The binder covered a patch of β-sheet on an adenylate cyclase from Streptomyces, along with neighbouring loops and the N-terminal stretch of the target chain. On this surface, a tryptophan, a cysteine and several valines lay among acidic and polar side chains, with an arginine in an adjoining loop.

Target sequence: MVVTDGPLSRPVPVALRYEPGAEPPSVRFVLPAGSWTFPRTVLERGLRFPAHGDEVDVWPCGRVQTVVEFHSPEGTSVVQFDSSALRSFLRRTYAATPVTR

Starting minibinder, 79 residues: GSKIRVRINVDGEERPVELEEEEGYLFHGALVVNGLIVYIRAVIDEETEDYIVLRALLIIYDPNGNRYLRVERITVRKQ

All structures and outcomes described here were computed, and none was measured in the laboratory.

In the starting model, binder residues V43, R55, L57 and V71 gathered around target W59. Binder R55 also formed salt bridges with target D57 and E69, and binder E23 formed one with target R63. Binder residues 66 to 69 ran alongside the target's N-terminal stretch. Each variant was compared with the parent sequence, meaning the best design up to that point, and all changes were made in the binder.

## Variant 1: positions 26 and 57

Changing L to K at both positions 26 and 57 was predicted to weaken binding greatly. In the parent, L26 had rested against target C61 and G62, and L57 against target W59, C61 and Q80. The variant could not be placed reliably on the target. Burying a charge without a partner is costly, which may explain the result, but neither lysine could be blamed individually. Both were discarded.

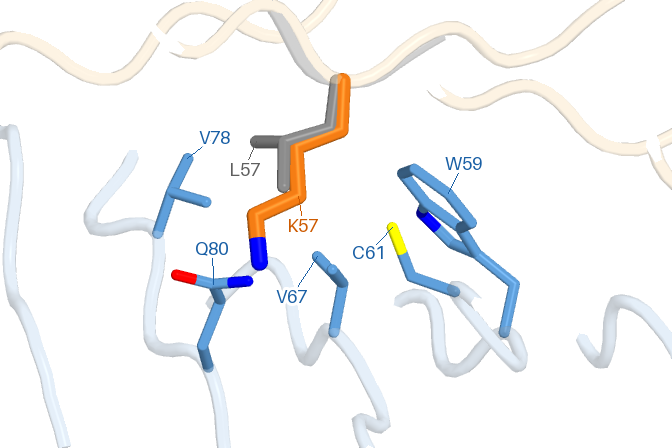
L to K at position 57, laid onto the parent's pose, with the old side chain gray, the new one orange and target W59, C61, V67, V78 and Q80 blue. Only one of the repeated predictions is pictured each time, with dashes for its possible hydrogen bonds; some don't hold up in repeat predictions, and the text doesn't count them.

## Variant 2: position 57

With L changed to F at position 57, the design ranked lower. Phenylalanine kept the contacts with target W59, C61 and Q80 and also reached V67, while binder L69 gained a contact with target S9. More contacts therefore did not mean a better fit. The rigid ring probably suited this space less well than the smaller leucine, which was retained.

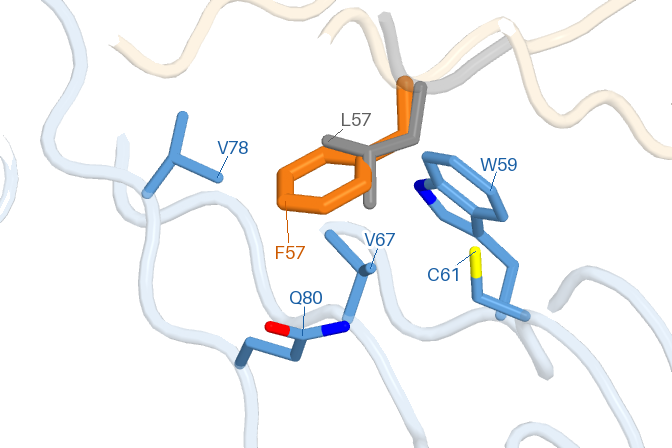
L to F at position 57, beside target W59, C61, V67 and Q80.

## Variant 3: positions 22 and 57

The variant combining E to D at position 22 with L to W at position 57 was predicted to bind far worse. Binder E22 had made no lasting target contact, whereas L57 had sat against target W59. No dependable arrangement of the new complex emerged. Given the phenylalanine result, crowding by tryptophan seemed the likelier cause, although the changes were not separated. Neither was kept.

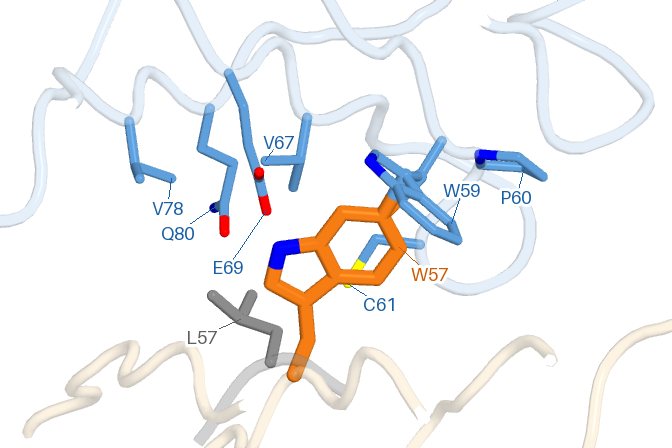
L to W at position 57, with target residues including W59, C61, V67 and Q80.

## Variant 4: position 26

Changing L to I at position 26 left predicted binding about the same. Isoleucine still touched target G62 but no longer C61, and binder R67 and L69 gained packing against target S9. The site appeared to tolerate a differently branched hydrophobic side chain of equal size. The parent sequence stood.

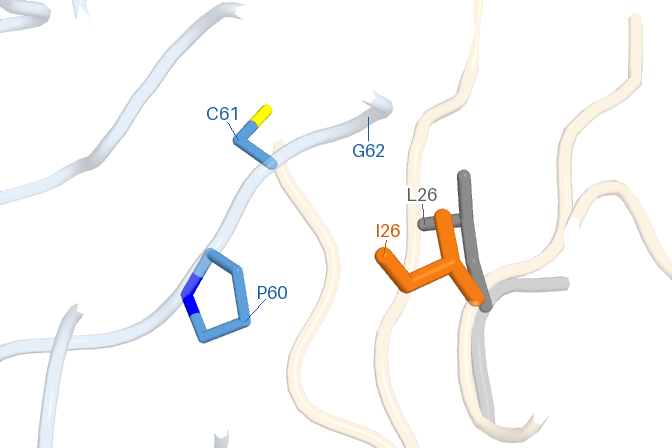
L to I at position 26, near target P60, C61 and G62.

## Variant 5: position 69

The variant with L to F at position 69 ranked level with its parent. Leucine had packed against target T4 and Q80, with a hydrogen bond from its backbone to T4. Phenylalanine only grazed these and nearby N-terminal residues, while binder R41 gained a hydrogen bond to the backbone of target C61. Close packing at position 69 seemed dispensable, and the change was not adopted.

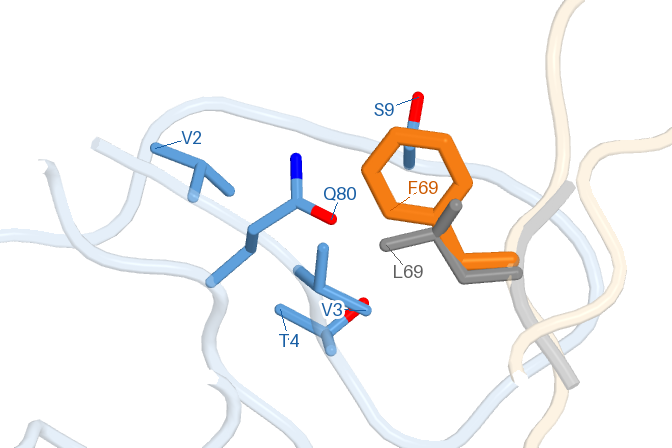
L to F at position 69, alongside target V2, V3, T4, S9 and Q80.

## Variant 6: position 41

Changing R to N at position 41 was predicted to strengthen binding. Both side chains lay against target C61, so the differences appeared elsewhere: binder E22 now met target R63, binder L26 met target P60, and binder L69 met target S9. A short, neutral residue may have let the surfaces settle together more readily than a long, charged one. This variant became the parent sequence.

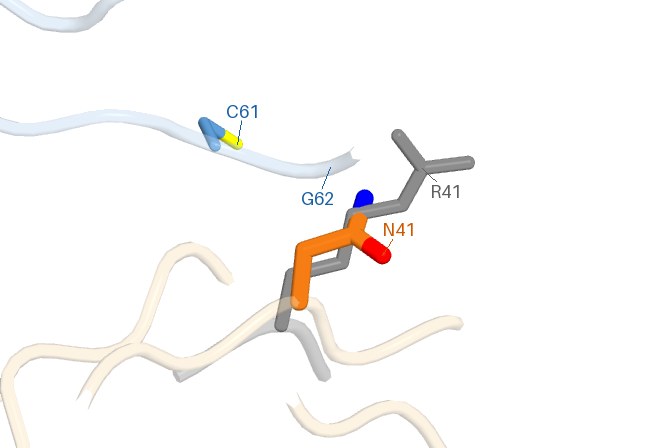
R to N at position 41, next to target C61 and G62.

## Variant 7: position 37

Predicted binding hardly shifted when I was changed to V at position 37. Although this position shared a strand with binder N41, neither side chain touched the target consistently, so removing a methyl group had little to act on. Isoleucine stayed.

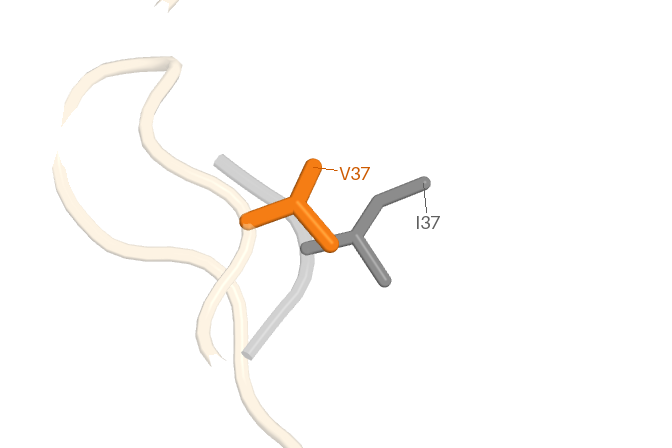
I to V at position 37, with no target residue close enough to be drawn.

## Variant 8: position 50

A change of D to E at position 50 also left the ranking essentially unaltered. This binder loop residue lay away from the target, and lengthening it while keeping its charge created no steady contact. The change was set aside.

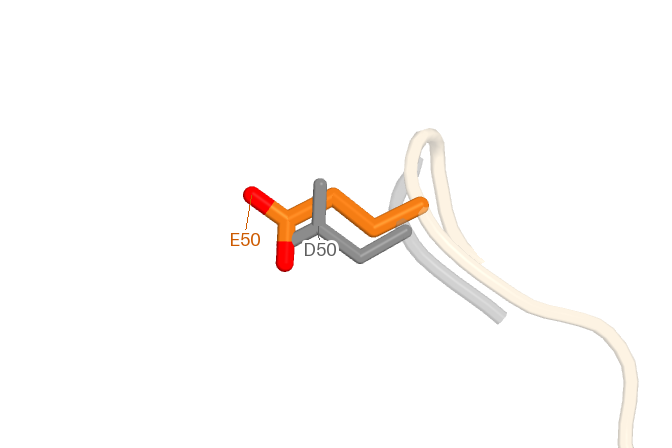
D to E at position 50, with no target residue near enough to show.

## Variant 9: position 69

With L changed to R at position 69, the design was predicted to bind about as well as before. In the current parent, leucine touched target V2, T4 and S9. Arginine instead formed a hydrogen bond to target Q80, while binder R67 lost its own bond to that residue. One donor had apparently replaced another without net benefit, and leucine was kept.

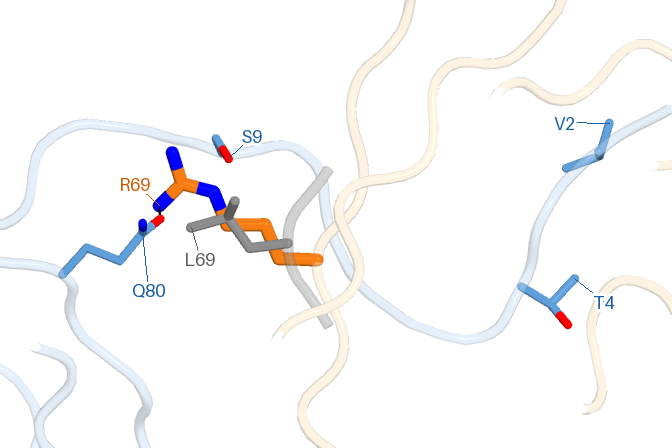
L to R at position 69, among target V2, T4, S9 and Q80.

## Variant 10: position 68

Changing Y to H at position 68 made no clear difference to the ranking. Histidine preserved the packing against target P7 and L8 and added a hydrogen bond to the backbone of target G6. Such bonds often yield little because they replace bonds to water, which may have been the case here. Tyrosine remained.

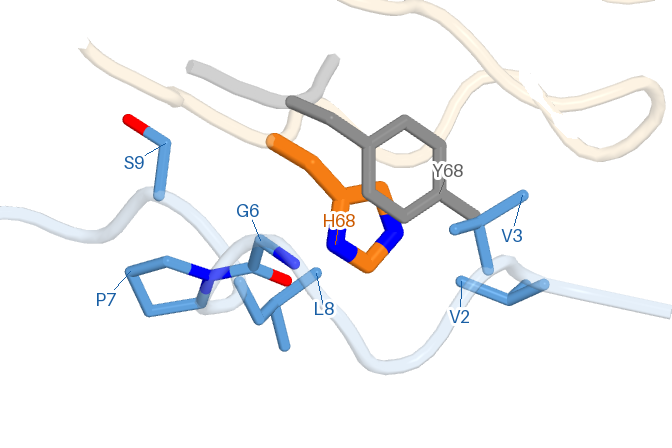
Y to H at position 68, with target residues including G6, P7 and L8.

## Variant 11: position 71

The change of V to Q at position 71 was predicted to weaken binding. Valine had touched target W59 and V78. Glutamine kept the V78 contact and hydrogen-bonded to target E69, but lost the tryptophan. The polar interaction seemingly did not repay the loss of compact hydrophobic packing, so valine was retained.

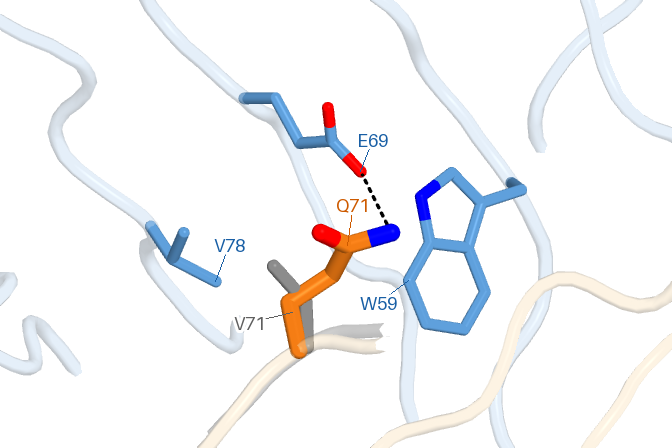
V to Q at position 71, beside target W59, E69 and V78.

## Variant 12: position 56

A variant carrying A to H at position 56 ranked about equal to the parent. Both residues merely brushed target W59. Elsewhere, binder R55 gained a contact with target P50, and binder D45 lost its hydrogen bond to target H52. Side chains alternate faces along a strand, so this one, between binder R55 and L57, probably pointed away from the interface. The change was not carried forward.

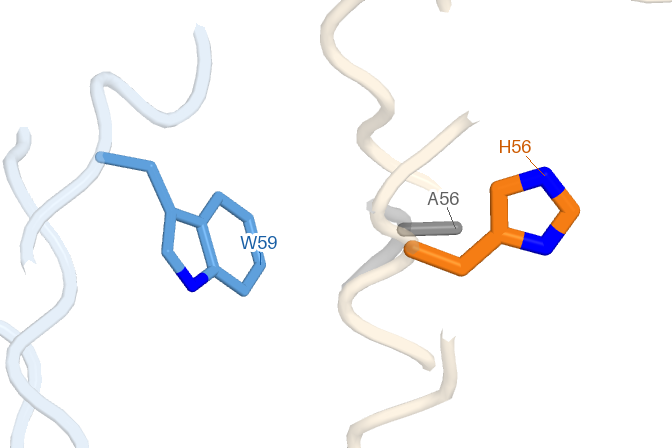
A to H at position 56, shown with target W59.

## Variant 13: positions 25 and 45

Together, Y to L at position 25 and D to E at position 45 gave a design predicted to bind better. Tyrosine had packed against target F49, which leucine only skimmed. Glutamate kept the contact with target P50 but lacked aspartate's hydrogen bond to target H52, and binder L36 gained a contact with target M1. These contacts did not readily explain the gain, and neither change could be credited alone. Both joined N41 in the parent sequence.

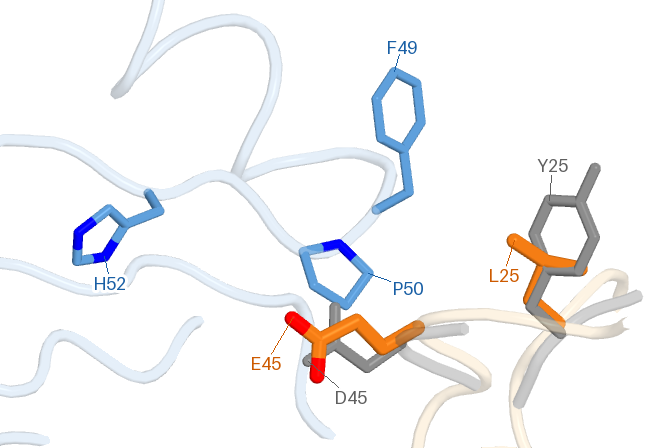
D to E at position 45 and Y to L at position 25, near target F49, P50 and H52.

## Variant 14: position 60

Changing I to V at position 60 had little effect on predicted binding. Isoleucine had reached target V3, whereas the shorter valine held no regular contact. This touch on the target's N-terminus apparently contributed little. The parent was unchanged.

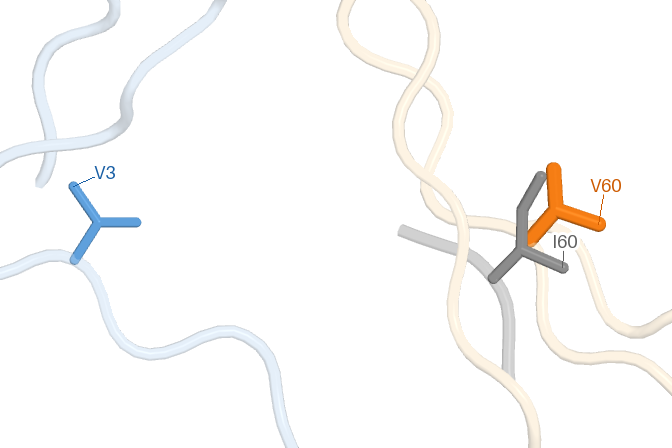
I to V at position 60, near target V3.

## Variant 15: positions 54 and 67

Pairing L to F at position 54 with R to K at position 67 produced a similar ranking to the parent's. Position 54 had no stable target contact in either form. Lysine kept the backbone-to-backbone hydrogen bond with target S9 and packed against it, but lacked arginine's other bonds to target S9 and Q80. Contacts of binder L26 with target G62 and binder L36 with target M1 also disappeared. Neither change was adopted.

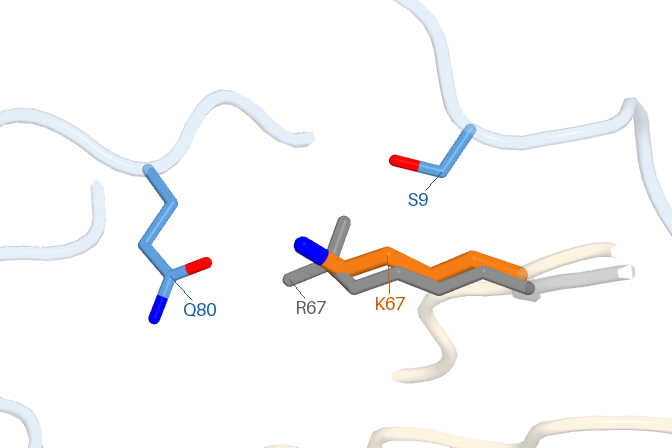
R to K at position 67 in the double variant, with target S9 and Q80.

## Variant 16: position 67

On its own, R to K at position 67 was predicted to neither strengthen nor weaken binding appreciably. Again the backbone pairing with target S9 survived, while the additional bonds to target S9 and Q80 were lost. Those bonds thus appeared dispensable, even without phenylalanine at position 54. Arginine stayed.

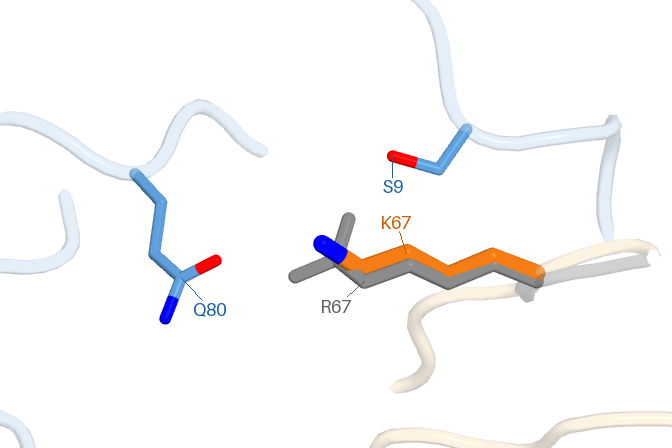
R to K at position 67 alone, with target S9 and Q80.

## Variant 17: position 41

With N changed to F at position 41, the design ranked far lower. Phenylalanine still touched target C61, as binder L26 now did too. However, binder E22, L26 and L36 lost their packing against target R63, P60 and M1, respectively. The first two of these contacts had appeared when asparagine replaced arginine, suggesting that a large residue here, charged or not, disturbed the surrounding fit. Asparagine was kept.

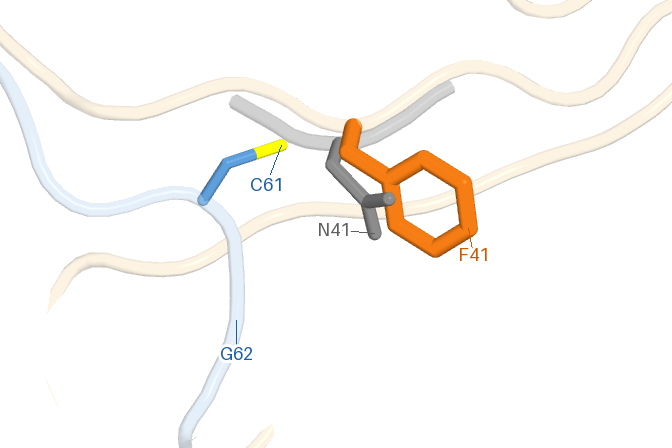
N to F at position 41, next to target C61 and G62.

## The resulting design

The best design was variant 13, which ranked far higher than the start and had a confidently predicted interface. It carried Y to L at position 25, R to N at position 41 and D to E at position 45.

Final sequence: GSKIRVRINVDGEERPVELEEEEGLLFHGALVVNGLIVYINAVIEEETEDYIVLRALLIIYDPNGNRYLRVERITVRKQ

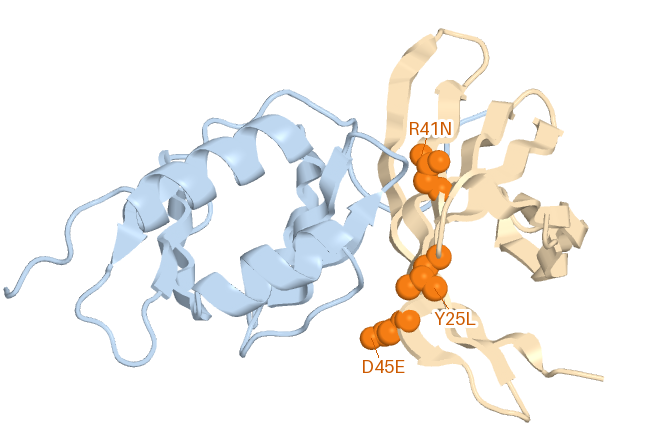
The final complex, with the target pale blue, the binder pale orange and the side chains changed from the start shown as orange spheres.

The predictions favored a binder that surrounded target W59 with modestly sized aliphatic side chains, notably L57 and V71, and placed a small, neutral N41 against target C61. Binder L25 and E45 were favored as a pair. The modelled interface also rested on binder V43 against target P50, W59 and P60, and on salt bridges from binder R55 to target D57 and E69 and from binder E22 and E23 to target R63, although none of these was varied alone. Along the target's N-terminal stretch, binder positions 60 and 67 to 69 tolerated every substitution tried. The changes to avoid, on these predictions, were bulky residues at positions 41 and 57, lysines at 26 and 57 together, and a longer polar residue at 71 that gave up contact with target W59.